The target is a DUF3606 domain-containing protein from Phycisphaeraceae bacterium.

Target sequence: MSSQPSIPTPATPEYFDYTRAAREAGISDADLRSLIRIFEGDYPDDLMLRELHVLRACNAVARGMVTIREVLNPPNSQAA

Starting nanobody, numbered sequentially: EVQLVESGGGLVQAGGSLRLSCVASGITIEDDVLAWYRQPPGNERDWVATIYEDNTAYADSVKGRFTVSRDNAKNTLYLQMNSLEPEDTATYYCWDYDYDIWGQGTLVTVSS

Predicted complex (target, then binder):
Amino acid sequence: MSSQPSIPTPATPEYFDYTRAAREAGISDADLRSLIRIFEGDYPDDLMLRELHVLRACNAVARGMVTIREVLNPPNSQAA
Amino acid sequence: EVQLVESGGGLVQAGGSLRLSCVASGITIEDDVLAWYRQPPGNERDWVATIYEDNTAYADSVKGRFTVSRDNAKNTLYLQMNSLEPEDTATYYCWDYDYDIWGQGTLVTVSS
């Protein structure tokens, strides 16, 4: 077992536990890390909002509203 | 017209309890991210609690003393505040994240 303290690994959620929602959505660990990185970029100083947005995205995937691919690579839907 | 209206604030002694209400009109809050913030006199607005579906989260300073909840039939967000301390003195605001709207605030004053 080649374990090294690879910190940072995904931290345990403090405010909103998205790990269960990710598992229920069938989201791989690699895709979950990518999703977290997106919201780390969007909310660098607000851990509550980061975790909230990860959770909402996982729920949307689990409910079939979007695919994980769409969440990680959105079409130009954020233009406004 | 879309609005949030807080009520239930007032003067209470330390150790006491208050329940704040935030009634929404013009929108349905059932699926929204809802939060309470507070602004102590002369300070910035601080996060207190958030509710989303069956999930709640709290600032460390209020954990175990405050409870956020909602009643979807009444379209109302609540904050139950127990074991109040003078440091809880602030104007309390409700916020609907999805519509990005705030209430006007309700003043809570906790005397020592």
């Amino acid at each position: 077992m080649s374990s090294q303290p690879s910190i940072p690994t995904p931290a345990t959620p403090e405010y909103f536990d998205y790990t269960r929602a990710a598992r229920e959505a069938g989201i791989s660990d690699a895709d979950l890390r990518s999703l977290i990185r997106i919201f780390e970029g969007d909310y660098p100083d607000d851990l509550m909002l980061r975790e909230l947005h990860v959770l909402r995205a996982c729920n949307a995937v689990a409910r079939g509203m979007v695919t994980i691919r769409e969440v990680l690579n959105p079409p130009n839907s954020q233009a406004a | 017209e879309v609005q949030l209206v807080e009520s239930g604030g007032g003067l209470v002694q330390a150790g006491g309890s208050l329940r704040l209400s935030c009634v929404a009109s013009g929108i349905t809050i059932e699926d929204d991210v809802l939060a309470w913030y507070r602004q102590p006199p002369g300070n910035e607005r601080d996060w207190v609690a958030t509710i989303y579906e069956d999930n709640t989260a709290y600032a460390d300073s209020v954990k175990g003393r405050f409870t956020v909840s909602r009643d979807n039939a009444k379209n109302t967000l609540y904050l139950q505040m127990n074991s109040l301390e003078p440091e809880d003195t602030a104007t309390y605001y409700c916020w609907d994240y999805d519509y990005d709207i705030w209430g006007q605030g309700t003043l809570v004053t906790v005397s020592s």

All structures and outcomes here are model predictions, untested by experiment.

## Variant 1

Problem: How does the starting binder fare with phenylalanine in place of Tyr52 and leucine in place of Tyr58, both in CDR2?

Solution: It comes out behind in the prediction and remains unchanged as the template. Phe52 keeps tyrosine's packing against target Leu52, Leu55 and Arg56, while position 58 still only grazes target Tyr15. These contacts do not explain the drop.

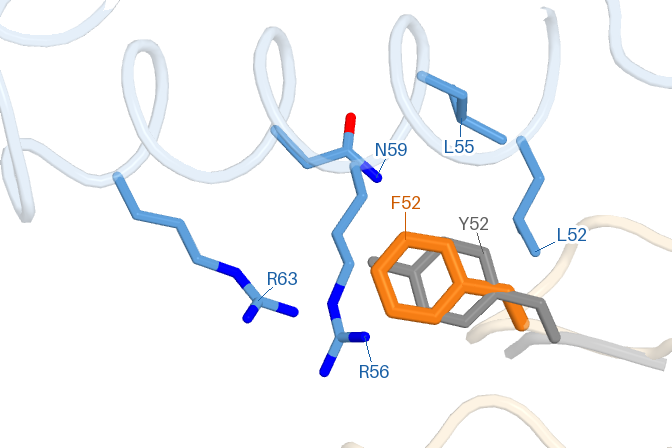
Phenylalanine in place of Tyr52 near target Leu52, Leu55 and Arg56, with the old side chain gray, the new orange and target residues blue. Here and below, any dashes link polar atoms that lie close in one sampled model; the text goes by what most predictions agree on, which may be fewer bonds.

## Variant 2

Problem: What follows from glycine in place of Val33 (CDR1) and valine in place of Asn55 (CDR2)?

Solution: Computed binding goes up, making this the template. Gly33 gives up packing on target Leu52 and Arg56, but Val55 reaches beyond target Phe16 to Asp17 and Leu55. Binder Asp31 and Thr50 gain hydrogen bonds, and Asp60 leaves the like-charged target Glu14. Valine plausibly suits its greasy neighbours, though neither substitution is isolated.

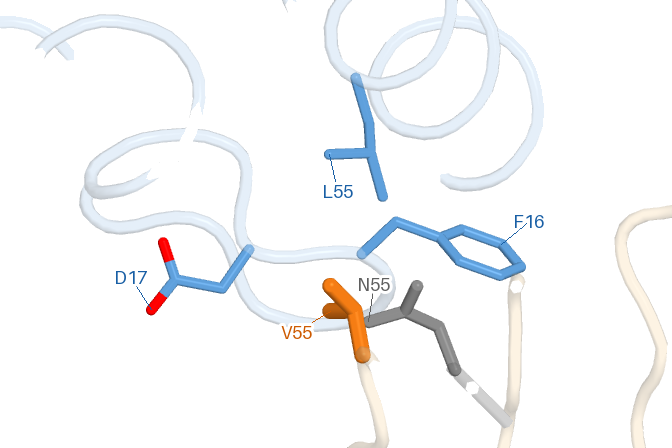
Valine in place of Asn55, with target Phe16, Asp17 and Leu55.

## Variant 3

Problem: What about glutamine in place of Asp32 (CDR1) and valine in place of Ala57 (CDR2)?

Solution: This is a far poorer predicted binder, with no reliable placement on the target. In the template, Asp32 brushes target Arg56 and Ala57 rests on Tyr15. Lost negative charge or added bulk could be responsible.

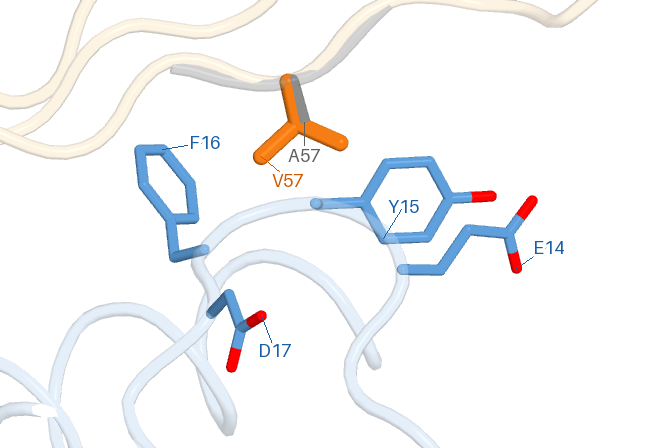
Valine in place of Ala57, overlaid on the earlier pose, near target Tyr15 and Phe16.

## Variant 4

Problem: How does the binder respond to serine in place of Asp32 and glycine in place of Val55?

Solution: Computed binding falls sharply, and the pose becomes uncertain. Glycine removes the side chain lying against target Phe16, Asp17 and Leu55. Both variants lacking Asp32 fare badly, but each carries another substitution.

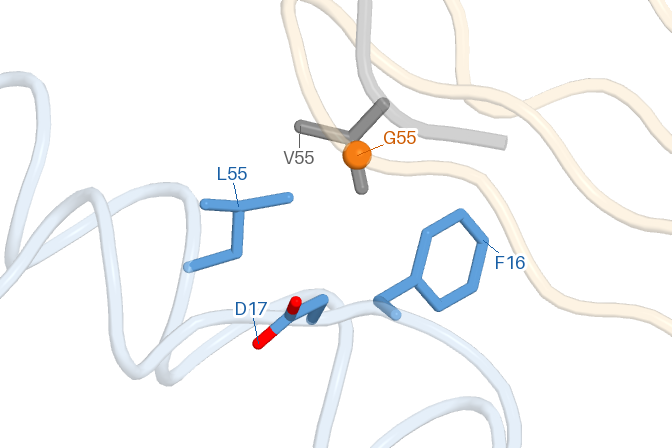
Glycine in place of Val55, with target Phe16, Asp17 and Leu55.

## Variant 5

Problem: What happens with valine in place of Gly33 and phenylalanine in place of Tyr97 (CDR3)?

Solution: The variant comes out behind in the prediction. Val33 regains target Leu52 and Arg56, while ring 97 keeps Leu49 but trades Phe16 and Met48 for His53. The binder shifts, losing the Asp31 and Thr50 hydrogen bonds and returning Asp60 toward target Glu14.

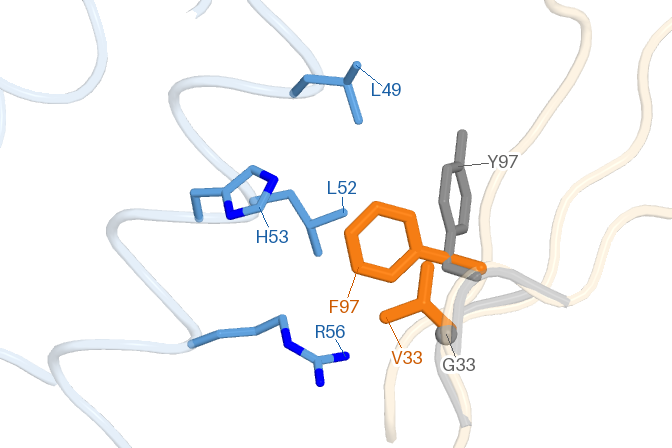
Phenylalanine in place of Tyr97 and valine in place of Gly33, old binder overlaid on the new pose, near target Leu49, Leu52, His53 and Arg56.

## Variant 6

Problem: What does threonine in place of Gly33 do alone?

Solution: Computed binding is essentially level, so glycine stays. Threonine packs against target Leu52 and hydrogen-bonds to Arg56, both of which glycine only skims. The pose shifts much as in variant 5, and the new contacts may simply offset the lost ones.

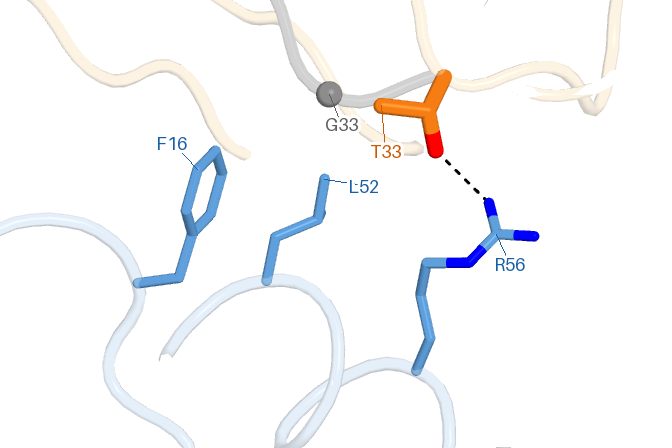
Threonine in place of Gly33, with target Phe16, Leu52 and Arg56.

## Variant 7

Problem: How do tryptophan in place of Asp31 (CDR1) and valine in place of Ala57 fare?

Solution: They make a poorer predicted binder. Trp31 finds no lasting contact, whereas Asp31 had a backbone hydrogen bond to target Arg56. Val57 adds target Phe16 to Tyr15, but the shifted binder also loses hydrogen bonds from Thr50 and Tyr52. Extra packing apparently fails to compensate.

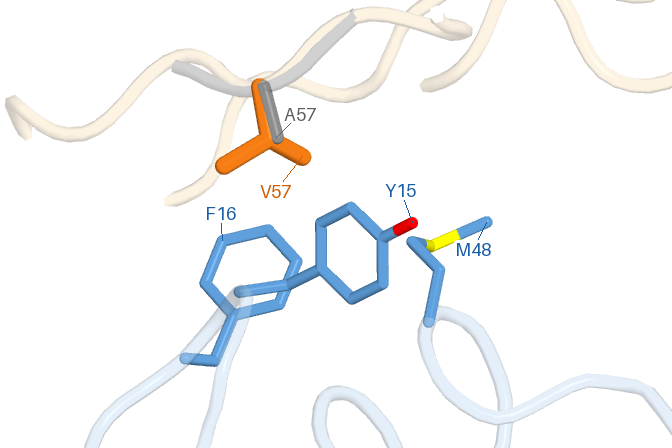
Valine in place of Ala57, old binder overlaid on the new pose, near target Tyr15, Phe16 and Met48.

## Variant 8

Problem: What is the effect of tyrosine in place of Gly33?

Solution: It lands far behind in the prediction, without a dependable pose. Glycine sits close to target Phe16, Leu52 and Arg56, in a space that accepts threonine but probably accommodates a large ring poorly.

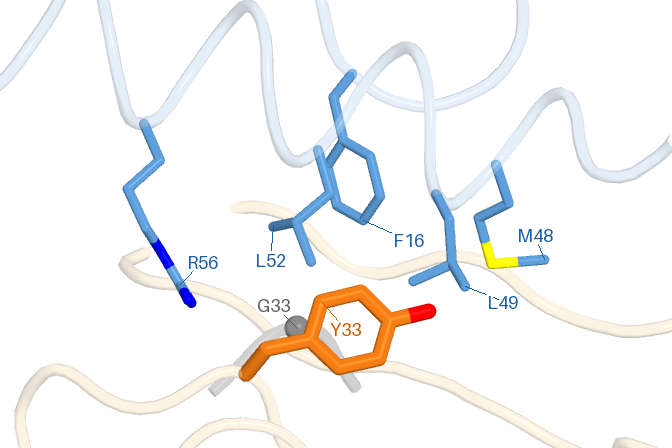
Tyrosine in place of Gly33, near target Phe16, Leu52 and Arg56.

## Variant 9

Problem: What comes of tyrosine in place of Ile51, in CDR2?

Solution: Computed binding goes down. Either residue makes only glancing contact with target Phe16, so the interface offers no explanation. Isoleucine may instead support the loop's shape.

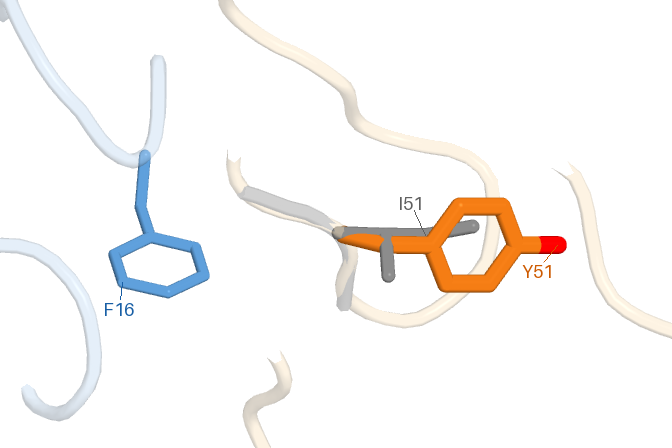
Tyrosine in place of Ile51, with target Phe16.

## Variant 10

Problem: How does asparagine in place of Asp98, in CDR3, affect the design?

Solution: The result is a much poorer predicted binder that cannot be placed with confidence. Asp98 forms a salt bridge with target Arg56. Asparagine is similar in size but neutral, which suggests the charge itself matters.

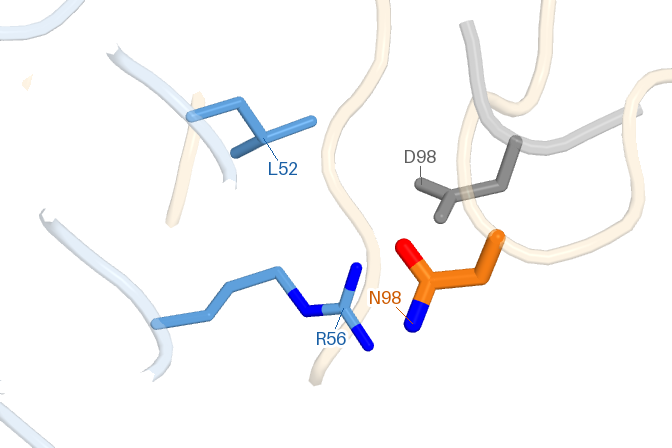
Asparagine in place of Asp98, with target Leu52 and Arg56.

## Variant 11

Problem: What about phenylalanine in place of Gly33 and methionine in place of Thr50 (CDR2)?

Solution: The pair comes out behind in the prediction. Both new side chains pack on target Phe16 and Met48, and Phe33 also meets Leu52. However, Thr50's hydrogen bond to the target Tyr15 backbone disappears, and the shifted binder loses Glu53's salt bridge to target Arg63. The bulk seems to displace useful contacts.

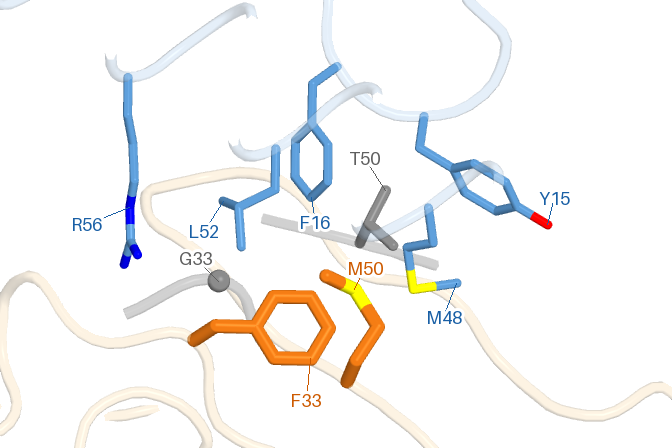
Phenylalanine in place of Gly33 and methionine in place of Thr50, near target Tyr15, Phe16, Met48 and Leu52.

## Variant 12

Problem: What follows from arginine in place of Gly33 and threonine in place of Glu53 (CDR2)?

Solution: Computed binding drops steeply, and no trustworthy pose emerges. The template's Glu53 hydrogen-bonds to target Asn59 and pairs with Arg63. Threonine cannot form that salt bridge, and Arg33 brings bulk and positive charge near target Arg56. Either could hurt.

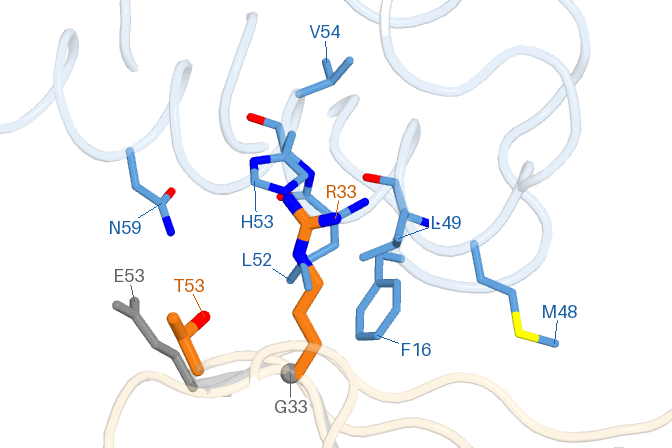
Arginine in place of Gly33 and threonine in place of Glu53, overlaid on the earlier pose, near target Phe16, Leu52 and Asn59.

## Variant 13

Problem: How does the binder fare with glycine in place of Asp31 and tyrosine in place of Thr50?

Solution: It falls far behind in the prediction, its position unresolved. Thr50 fits against target Tyr15 and Phe16, where a ring may be too large. Glycine may also loosen the stretch of CDR1 that hydrogen-bonds to target Arg56.

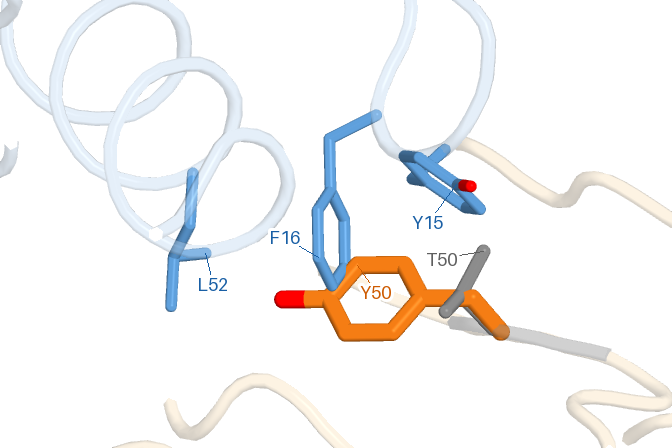
Tyrosine in place of Thr50, overlaid on the earlier pose, with target Tyr15, Phe16 and Leu52.

## Variant 14

Problem: What does leucine in place of Tyr97 do?

Solution: It gives a better predicted binder, the new template. Leucine keeps target Leu49 but releases Phe16 and Met48, and binder Thr50 picks up Met48. A smaller hydrophobic side chain may let the surfaces settle together more comfortably.

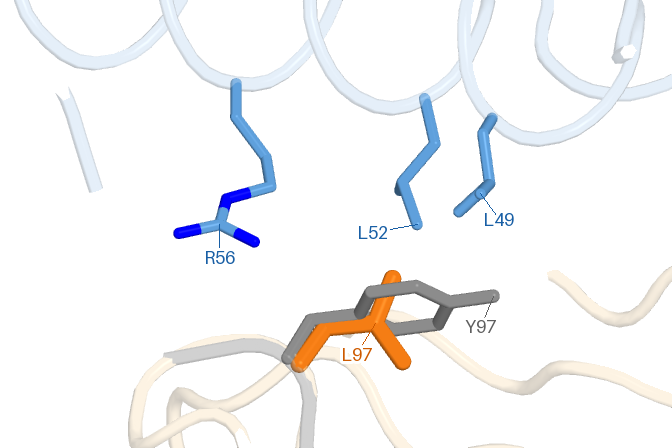
Leucine in place of Tyr97, old binder overlaid on the new pose, with target Leu49, Leu52 and Arg56.

## Variant 15

Problem: What happens with tryptophan in place of Tyr52 and tyrosine in place of Leu97?

Solution: Computed binding goes down a long way. Trp52 keeps target Leu52, Leu55 and Arg56 but merely packs on Asn59, losing tyrosine's hydrogen bond. Tyr97 gains a hydrogen bond to target His53, yet reverses the previous improvement. Both substitutions may contribute.

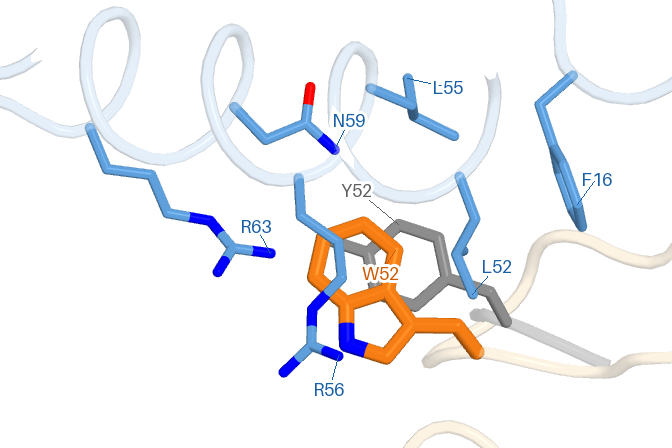
Tryptophan in place of Tyr52, near target Leu52, Leu55, Arg56 and Asn59.

## Variant 16

Problem: What is the effect of tyrosine in place of Ala57?

Solution: The variant is a far poorer predicted binder, with no convincing pose. Alanine's methyl group lies against target Tyr15 and Phe16. Room there is probably limited, consistent with the declines in both Val57 variants.

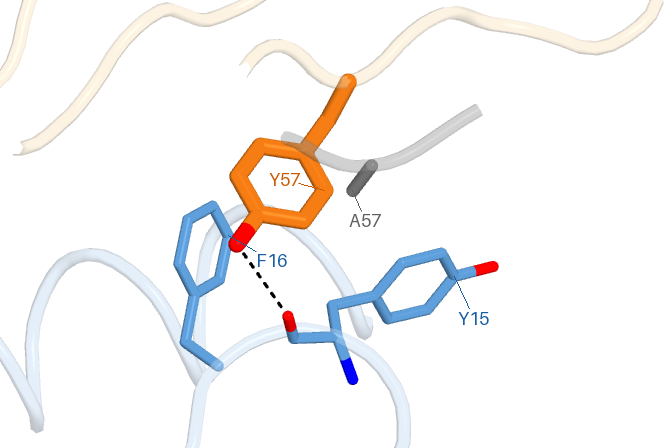
Tyrosine in place of Ala57, with target Tyr15 and Phe16.

## Variant 17

Problem: How do threonine in place of Gly33 and valine in place of Thr56 (CDR2) fare?

Solution: They come out ahead in the prediction and enter the template. Where glycine has no steady partner, Thr33 packs on target Leu52 and hydrogen-bonds to Arg56. Val56 gives up a faint touch on target Tyr15. Thr33 alone was neutral before Leu97 arrived, so the gain could reflect that new setting, Val56 or both.

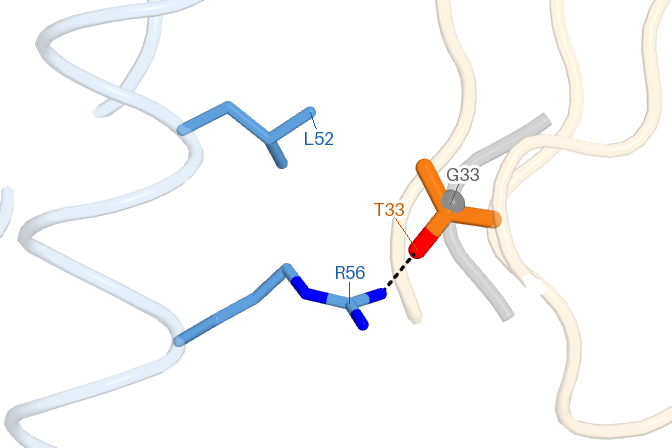
Threonine in place of Gly33, with target Leu52 and Arg56.

## Variant 18

Problem: What comes of tryptophan in place of Tyr58 and aspartate in place of Leu97?

Solution: Computed binding goes down heavily. Position 58 still only skims target Tyr15. Asp97 trades leucine's packing on target His53 for a hydrogen bond and a salt bridge to Arg56. Stripping water from its charge may cost more than these repay, though Trp58 could also be responsible.

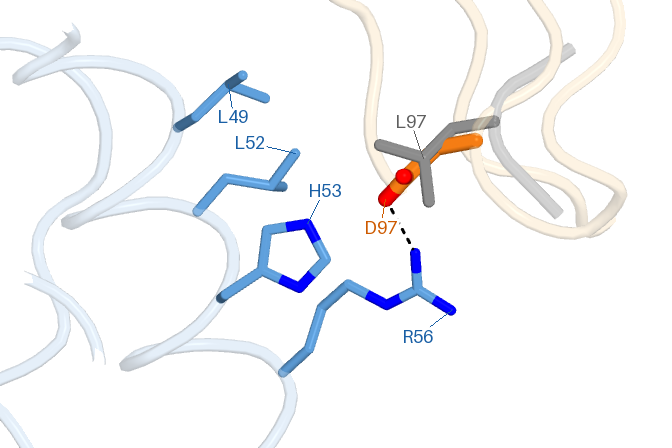
Aspartate in place of Leu97, with target Leu49, Leu52, His53 and Arg56.

## What the predictions favor

Variant 17 is the best overall, carrying Thr33, Val55, Val56 and Leu97. It is a far better predicted binder than the start, with a confidently modelled interface.

Final sequence: EVQLVESGGGLVQAGGSLRLSCVASGITIEDDTLAWYRQPPGNERDWVATIYEDVVAYADSVKGRFTVSRDNAKNTLYLQMNSLEPEDTATYYCWDLDYDIWGQGTLVTVSS

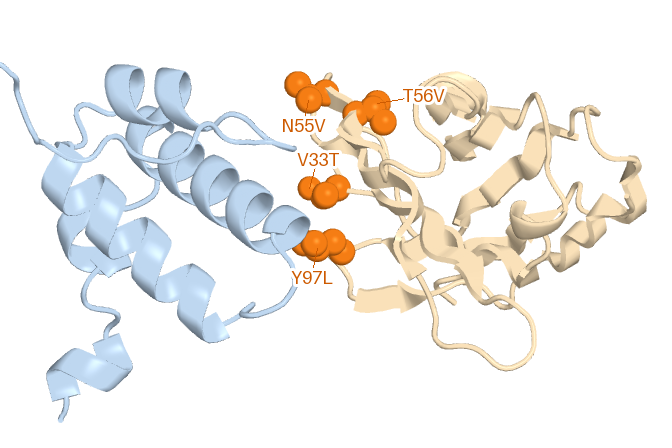
The final complex, target pale blue and binder pale orange, with side chains that differ from the start as orange spheres.

The predictions favor close, modestly sized packing on the target's hydrophobic face. Framework Trp47 and the compact Thr50, Val55 and Ala57 together cover target Tyr15, Phe16 and Met48. Binder Tyr52 spans target Phe16, Leu52, Leu55 and Arg56 while hydrogen-bonding to Asn59. Position 33 suits a small residue, such as threonine, and position 97 prefers leucine to tyrosine near target Leu49 and His53.

The target's arginines appear to want acidic partners: Asp98 for Arg56 and, less certainly, Glu53 for Arg63. The predictions argue against neutralizing Asp98 or putting large rings at binder positions 33, 51 and 57. Paired substitutions also suggest avoiding bulk at 50, charge at 97 and replacement of Asp31 or Asp32.